# Design review: an antibody Fv against NIF3

The target is NGG1p interacting factor NIF3.

Target sequence: MLKLIYYVPDENLEDTKNAVFAAGAGGIGEYTNCAWQVLGTGQFKPQEGADPHIGEVGKLEQVEEWRVEILVPDEKAVEVAKALKESHPYEEPAFEFIQLLDIEV

Starting Fv, numbered sequentially along each chain: VH: EVQLVQSGAEVKKPGESLKISCKGSGYDFDFNWVGWVRQMPGKGLEWMGIIFSISGLIRYSPSFQGQVTISADKSITTAYLQWSSLKASDTAMYYCARLKRGSPTEEDYWGQGTLVTVSS VL: DIVMTQTPLSSPVTLGQPASISCRSSQSLVQFGGHGRLSWLQQRPGQPPRLLIYKASNRASGVPDRFSGSGAGTDFTLKISRVEAEDVGVYYCMQDLTFTITFGGGTKVEIK

Predicted structure:
Amino acid sequence: MLKLIYYVPDENLEDTKNAVFAAGAGGIGEYTNCAWQVLGTGQFKPQEGADPHIGEVGKLEQVEEWRVEILVPDEKAVEVAKALKESHPYEEPAFEFIQLLDIEV
Amino acid sequence: EVQLVQSGAEVKKPGESLKISCKGSGYDFDFNWVGWVRQMPGKGLEWMGIIFSISGLIRYSPSFQGQVTISADKSITTAYLQWSSLKASDTAMYYCARLKRGSPTEEDYWGQGTLVTVSS
Amino acid sequence: DIVMTQTPLSSPVTLGQPASISCRSSQSLVQFGGHGRLSWLQQRPGQPPRLLIYKASNRASGVPDRFSGSGAGTDFTLKISRVEAEDVGVYYCMQDLTFTITFGGGTKVEIK
């Protein structure tokens, strides 16, 4: 079981969640569309060689964005990543998969 | 090879419904966008909207929102454009196009077109 | 919506001579760290549109090297280094920076 973590602007939050759900993310037992999200502030500073859509070279930029966390079966990771990359507004979206431990209690 | 094959030409009367199709092959239909484009006689190209096949996410151009319905059936790799009530002003050539965003090469592919004629 | 403005509306050219088509967008088409989201299409008389150039400067498969795209930000150019009879048609720029795609108005290339 993996945890997908990705970052997305507010206007794309629901669309990207629905895309990854359709690709096989977000199932927990008999529940579907399971996700967690938190609104935060992302930041970056474009350097020379960047051709920024937002901000200007050498200036620290801050944007509101959501961090989204969704469970993903190991075998669905590639399909889920494809769905995220297609539905995300950015050409290179920030995302990662984290392997989860199965702890018996 | 990527192919988009559209349904044949249509002759309709105002007020009739219509659903035209675009069948894709030679690519992974689920992870691609399909768009619909109108070209009125002697005019330029106009985007009507796009659909992401696996999720059914749709984005309509503002001037077409509420005027048409875009849909897809991924089980038969087919996208659709539908009118509930045609108008004479819907007379045009309609193209579908396959779009890719999350790939190193993002070549678009176009269908052959479907001519729709609406006249009384 | 992002407005795409093409000039000229008509480009009559002598066979073997160059042609240049301009496209200007109402906002930058460069994504965050990415490419200019600008494509050039060719529509020959009676045919569907055909992709020539994607991401501002990349030639699509099977497109002759006499076609080249350039530009960044808001100003883009399609050049035909040596116009041939088969190049007659209407050329469109297209942006897909957002999920609301738009076209330029078109440029008709003709042989004079």
């Amino acid at each position: 079981m993996l945890k997908l973590i990705y970052y997305v602007p507010d206007e794309n939050l629901e669309d990207t969640k629905n895309a990854v759900f359709a690709a096989g993310a977000g199932g927990i037992g008999e529940y579907t569309n399971c996700a967690w999200q938190v609104l935060g502030t992302g930041q970056f500073k474009p350097q020379e060689g960047a051709d920024p859509h937002i901000g200007e070279v050498g200036k620290l930029e801050q944007v509101e964005e959501w961090r989204v966390e969704i469970l993903v079966p190991d075998e669905k990771a590639v399909e889920v990543a494809k769905a995220l990359k297609e539905s995300h507004p950015y050409e290179e979206p920030a995302f990662e998969f984290i392997q989860l431990l199965d702890i018996e209690v | 090879e990527v192919q988009l094959v559209q349904s044949g030409a249509e002759v309709k009367k105002p007020g009739e419904s219509l659903k035209i199709s675009c069948k894709g092959s030679g690519y992974d239909f689920d992870f691609n966008w399909v768009g619909w484009v109108r070209q009125m006689p002697g005019k330029g190209l106009e985007w009507m909207g796009i659909i992401f096949s696996i999720s059914g996410l749709i984005r309509y151009s503002p001037s077409f929102q509420g005027q048409v319905t875009i849909s897809a059936d991924k089980s038969i790799t087919t996208a659709y454009l539908q009118w509930s009530s045609l108008k004479a002003s819907d007379t045009a050539m309609y193209y579908c196009a396959r779009l890719k965003r999350g790939s190193p090469t993002e070549e678009d592919y176009w269908g052959q077109g479907t001519l729709v004629t609406v006249s009384s | 919506d992002i407005v795409m403005t093409q000039t000229p509306l008509s480009s009559p050219v002598t066979l073997g001579q160059p042609a240049s088509i301009s496209c200007r967008s109402s906002q930058s088409l460069v994504q965050f760290g990415g490419h200019g989201r600008l494509s050039w299409l060719q529509q020959r008389p009676g045919q569907p549109p055909r992709l020539l150039i994607y991401k501002a400067s990349n030639r699509a498969s099977g497109v002759p090297d006499r076609f080249s795209g350039s530009g960044a930000g808001t100003d883009f150019t399609l050049k035909i280094s040596r116009v041939e009879a088969e190049d007659v048609g209407v050329y469109y720029c297209m942006q897909d920076l957002t999920f609301t795609i738009t076209f330029g108005g078109g440029t008709k290339v003709e042989i004079k």

All structures and outcomes here are computed predictions, and none has been tested by experiment.

## CDR-H2 and the light-chain loops

The first design pairs VH L57I with VL T98N. VH L57 in CDR-H2 rests against target D15, while VL T98 in CDR-L3 has no steady partner. On this prediction, the pair would make binding stronger than in the starting Fv.

VH I57 now reaches target A19 as well, and VL N98 hydrogen-bonds to target E11 and N12. Elsewhere, VH R101 gains bonds to the backbone of target K85 and H88, while VH S55, VH G102 and VL V30 lose contacts. The asparagine amide plausibly suits this polar patch, though neither change can be credited alone. Both carry forward into the reference, the best design so far, on which each new design is built.

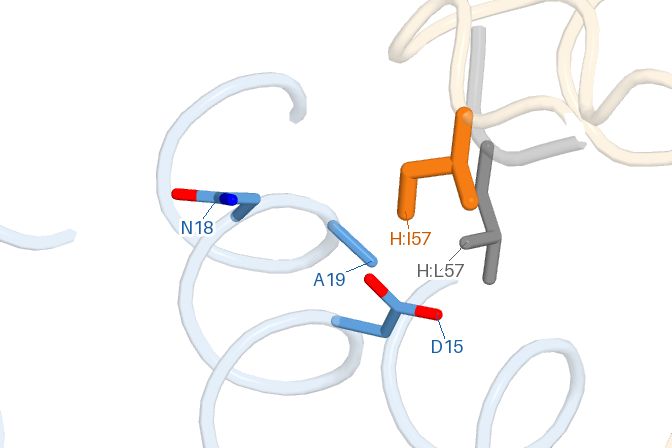
VH L57I is shown with the old side chain in gray, the new one in orange and target D15, N18 and A19 in blue. The close-ups each come from a single predicted structure, whose polar contacts are dashed; some don't hold up in repeat predictions, and the text doesn't count them.

VL F32R replaces a CDR-L1 ring that lies against target F44, I54 and Y90. The predicted result is essentially no change from the reference, which stays as it is. Of those partners, the arginine keeps only Y90, while VL N98 settles against target E11. The long arginine stem may stand in for part of the ring.

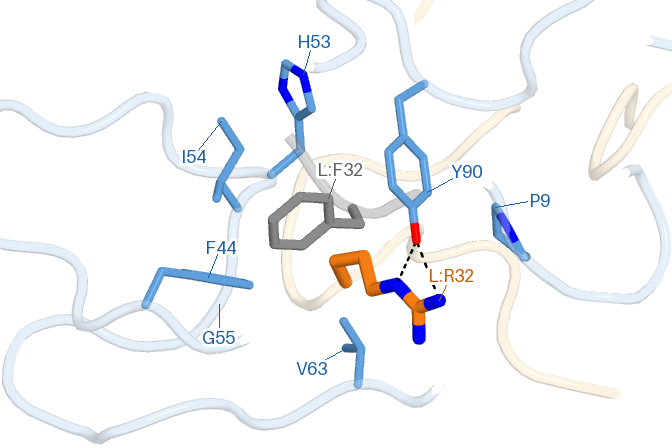
VL F32R is shown beside target F44, I54 and Y90.

The next design combines VL F32A, at that same hydrophobic patch, with VL N98F, which replaces the amide bonded to target E11 and N12. According to the prediction, these changes make the binder far worse at holding the target. VL A32 still meets target I54 and Y90 but loses F44, and VL F98 finds no stable contact. VH R101 also loses bonds to the backbone of target K85 and Y90. Reduced packing and lost hydrogen bonds could both contribute.

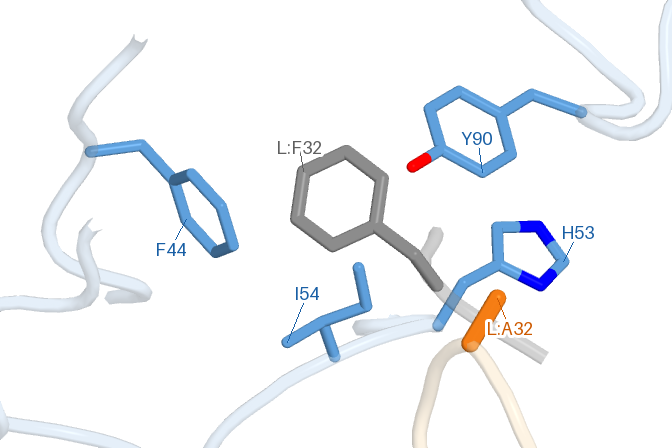
VL F32A appears with target F44, H53, I54 and Y90.

## The CDR3 loops around target E86

VH K100Y changes a CDR-H3 lysine that forms a salt bridge with target E86. On this prediction, the change would weaken binding. The tyrosine leans on E86 without pairing with its charge, and neighboring VH R101 loses contacts with target K85 and E91. This position probably needs a polar interaction with the carboxylate, which ring packing does not replace.

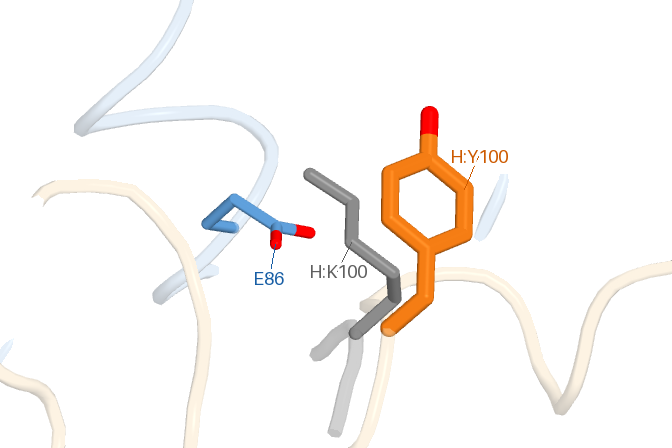
VH K100Y is shown next to target E86.

VL G33E and VL F99Y come together. The glycine only grazes target E91, and the phenylalanine sits against target S87 and H88. The computed outcome is a large regression from the reference.

VL E33 contacts target Y90 and E91 and bonds to the backbone of E91 and E92. VL Y99 keeps the ring's contacts and adds bonds to the backbone of target E86 and H88. These gains do not explain the result. Placing a glutamate beside two others, or partly burying a hydroxyl, may cost more than the new bonds return.

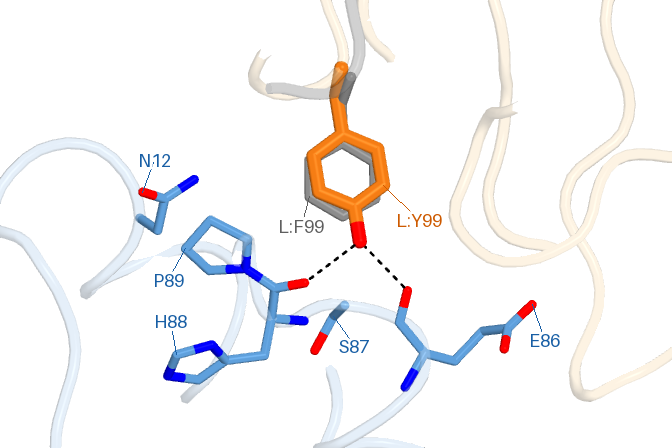
VL F99Y is drawn with target E86, S87, H88 and P89.

## Heavy-chain aromatics on the target helices

VH F31R replaces a CDR-H1 ring nestled against target E79, K82 and A83. According to the prediction, it leaves the binder far less able to hold the target. The Fv can no longer be placed with confidence, so its new contacts are unknown. The ring likely covers the alanine and the nonpolar stems of its charged neighbors, a surface that may suit arginine poorly.

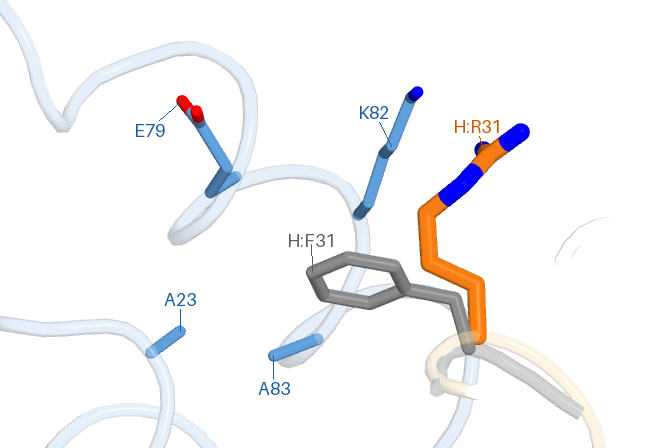
VH F31R is overlaid on the reference pose, near target E79, K82 and A83.

Another design joins VH F52R to VH K100Y. VH F52 touches target A19 and E86, and VH K100 pairs with the charge of E86. On this prediction, binding would be much weaker. No reliable pose emerges. Since VH K100Y alone gives a smaller setback, replacing the ring with a charged side chain probably adds damage of its own.

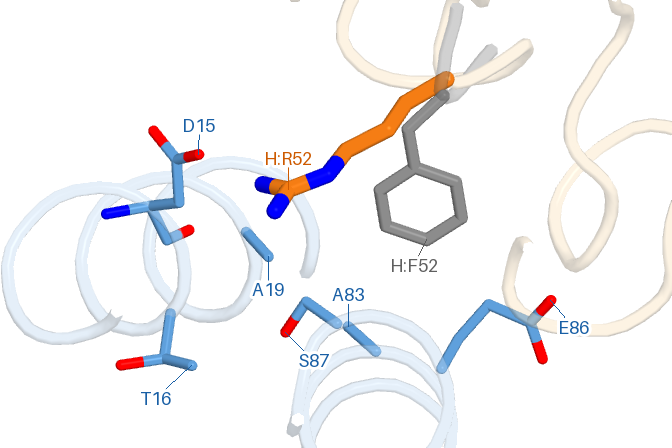
VH F52R is superimposed on the reference pose, with target A19, A83 and E86.

## CDR-H3 along the target backbone

VH R101N shortens an arginine that hydrogen-bonds to the backbone of target K85, H88, P89 and Y90. That residue also lies against target E86 and E91, and its own backbone bonds to E86. The modelled result is a steep drop from the reference. The complex is too uncertain to show new contacts. With its neighbors unchanged, asparagine may be unable to span the helix end and adjoining loop as arginine does.

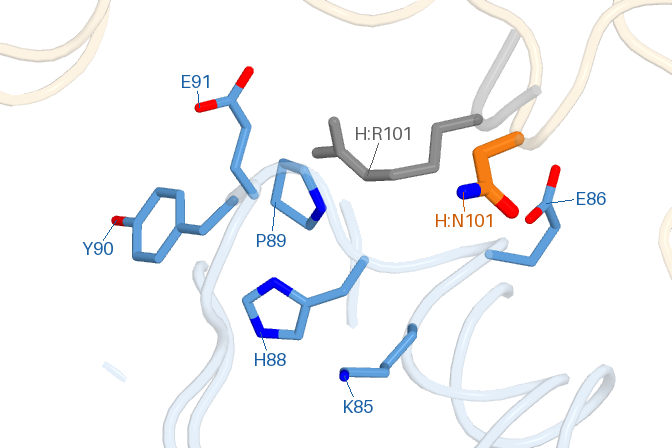
VH R101N is laid onto the reference pose, beside target K85, E86, H88 and Y90.

VH R101G removes that same side chain altogether. According to the prediction, this makes the binder far worse at holding the target. Again the Fv has no dependable placement. Glycine offers no side-chain hydrogen bonds and may also make CDR-H3 more flexible.

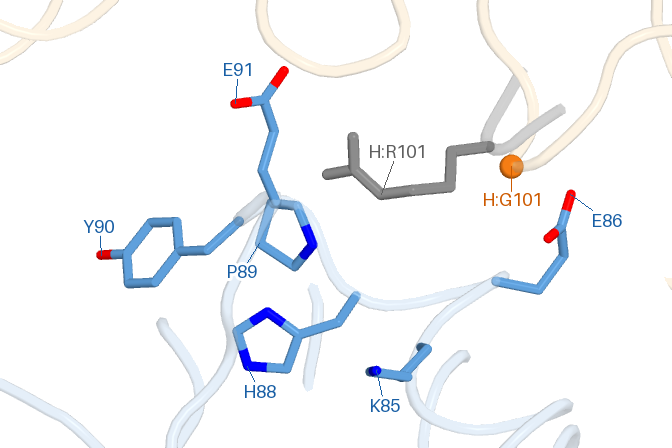
VH R101G is placed on the reference pose, with target K85, E86, H88 and Y90.

## CDR-H2 with CDR-L3 and CDR-L1

VH R59K alters the salt-bridge partner of target D15, and VL F99L, made alongside it, replaces the ring against target S87 and H88. On this prediction, the two would make binding weaker. VH K59 keeps the salt bridge, but VL L99 only brushes the target. VL F32 also loses target I54, and VL N98 its bond to target N12. Poorer packing by leucine is a plausible cause, although the design does not isolate it.

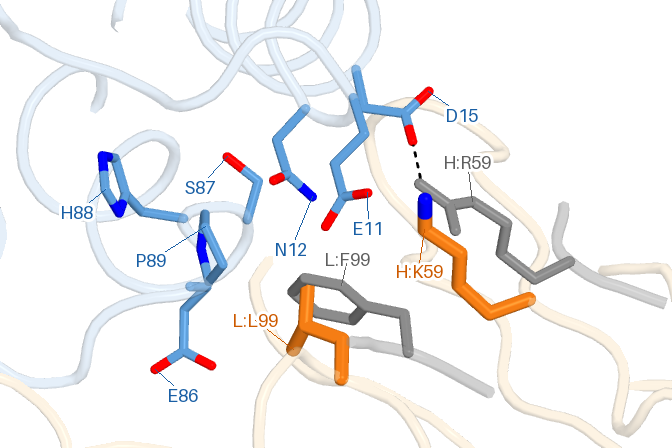
VL F99L and VH R59K are shown with target N12, D15, S87 and H88.

VH I54L is combined with VL F32R. The VH isoleucine covers target A22 and A23, and the VL ring meets target F44, I54 and Y90. The predicted result is an improvement on the reference.

VH L54 covers the same alanines. VL R32 lies along target I54 and Y90 and now forms a salt bridge with target E65. VL F32R alone is about neutral and lacks that bridge, so the gain may reflect the leucine's fit, the new charge pair or both. This design becomes the reference.

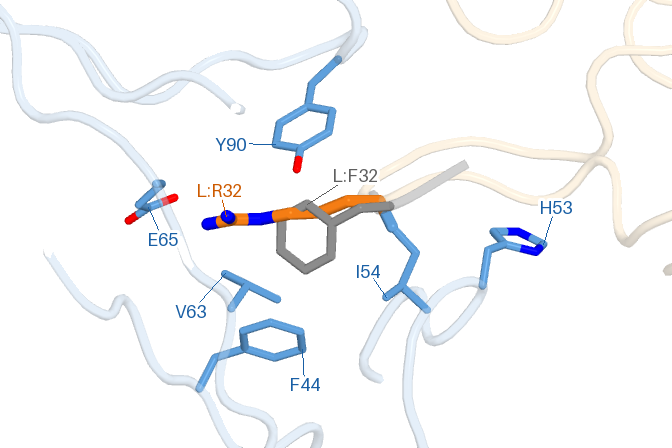
VL F32R is drawn among target F44, I54, E65 and Y90.

VH S55A changes a CDR-H2 serine that lightly touches target N18, A19 and A22. According to the prediction, it makes the binder better at holding the target. Alanine touches the same residues just as lightly, so the contacts offer no explanation. Dropping a hydroxyl beside an alanine-rich surface may lower the cost of shedding water. The change joins the reference.

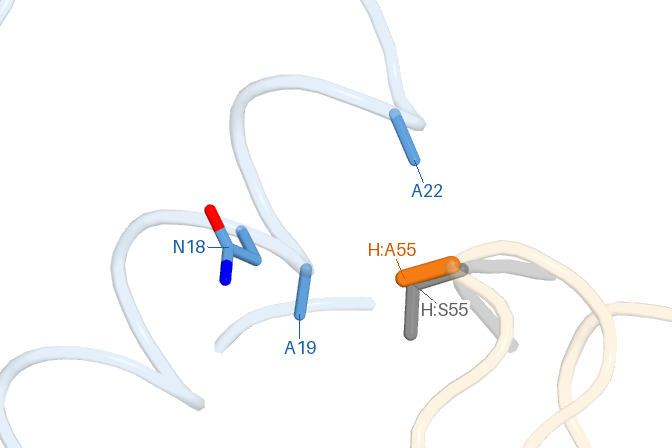
VH S55A appears beside target N18, A19 and A22.

## The target surface from K85 to E91

VH I57V comes with VH R101T. In the current reference, VH I57 contacts target D15 and A19, while VH R101 lies against target E86 and E91 and bonds to E86 and the Y90 backbone. On this prediction, the pair would weaken binding greatly. VH V57 loses target A19, and VH T101 merely skims target E86. Both side chains appear to fall short of their partners, though their shares of the loss cannot be separated.

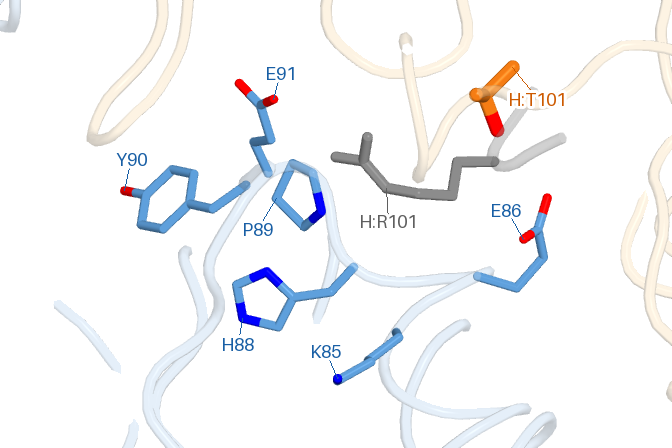
VH R101T is shown with target E86, Y90 and E91.

VH K100H and VH R101N together replace the lysine paired with target E86 and the arginine reaching target Y90 and E91. The computed outcome is about level with the reference, which is retained.

VH H100 hydrogen-bonds to target E86. VH N101 bonds to the backbone of target K85, E86 and H88 and keeps its own backbone bond to E86, while VH I57 loses target A19. Asparagine can therefore build an alternative network here, despite its earlier showing. The histidine may enable this, but so may the changes adopted in between.

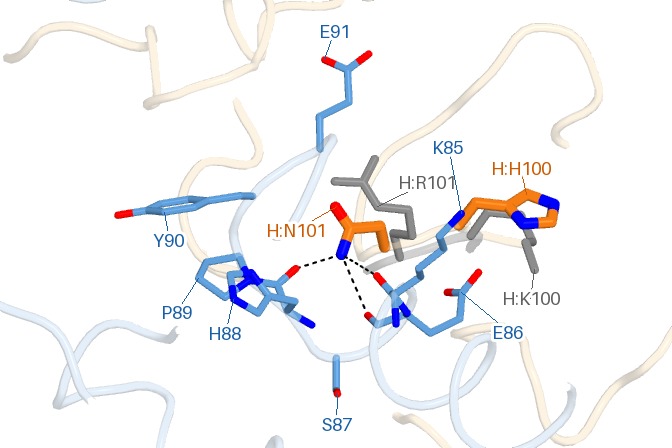
VH K100H and VH R101N are drawn with target K85, E86 and H88.

VL F99M replaces the ring that now rests on target S87, H88 and P89. According to the prediction, the binder becomes worse at holding the target. Methionine keeps S87 and P89 but loses H88, and VL N98 loses its bond to target N12. New contacts from VH W33 to target E86 and VL V30 to target I54 evidently do not compensate. A flat, rigid ring seems to fit better than a flexible chain.

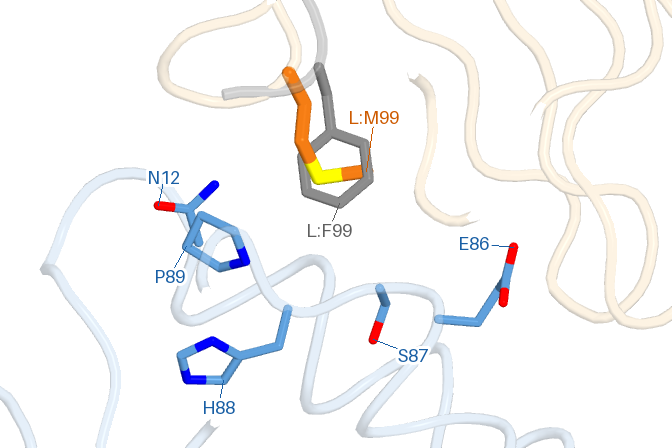
VL F99M appears with target N12, S87, H88 and P89.

VH G56S is paired with VL Q31E. The glycine has no lasting target contact, and the glutamine lies against target Y90. On this prediction, binding would be about the same, and the reference stands. VH S56 remains without a partner. VL E31 bonds to the backbone of target E91 but sits near its negative charge, so the two effects may cancel.

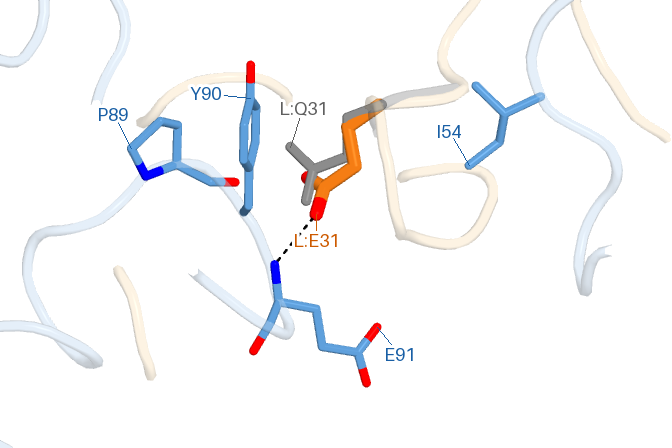
VL Q31E is shown near target P89, Y90 and E91.

## The interface as a whole

The best design carries VH I54L, S55A and L57I with VL F32R and T98N, and is predicted to bind far better than the starting Fv, with a confidently modelled interface.

Final sequence: VH: EVQLVQSGAEVKKPGESLKISCKGSGYDFDFNWVGWVRQMPGKGLEWMGIIFSLAGIIRYSPSFQGQVTISADKSITTAYLQWSSLKASDTAMYYCARLKRGSPTEEDYWGQGTLVTVSS VL: DIVMTQTPLSSPVTLGQPASISCRSSQSLVQRGGHGRLSWLQQRPGQPPRLLIYKASNRASGVPDRFSGSGAGTDFTLKISRVEAEDVGVYYCMQDLNFTITFGGGTKVEIK

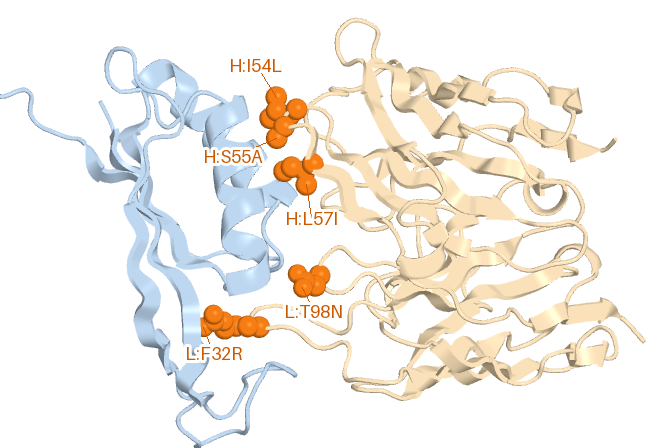
The final complex shows the target in pale blue and the binder in pale orange, with side chains that differ from the start as orange spheres.

The predictions favor a binder anchored around target E86, with a polar partner at VH 100 and a side chain at VH 101 that bonds to the target backbone. Lysine with arginine serves, as does histidine with asparagine in the one setting tried. Phenylalanines at VH 31, VH 52 and VL 99 supply the surrounding packing. The target helix from D15 to A23 favors nonpolar VH L54, A55 and I57, while target E11 and N12 appear to suit an amide at VL 98. VL 32 accepts a ring or an arginine against target Y90, and arginine can also reach target E65. Salt bridges from VH D28, VH R59 and VL K55 to target K82, D15 and E91, respectively, are present, but no change removes their charges to test them.

The predictions argue against arginine at VH 31, tyrosine at VH 100, methionine at VL 99 and shortening VH R101 on its own. Paired changes also cast doubt on arginine at VH 52, alanine at VL 32, glutamate at VL 33, phenylalanine at VL 98, and leucine or tyrosine at VL 99, even where new hydrogen bonds appear.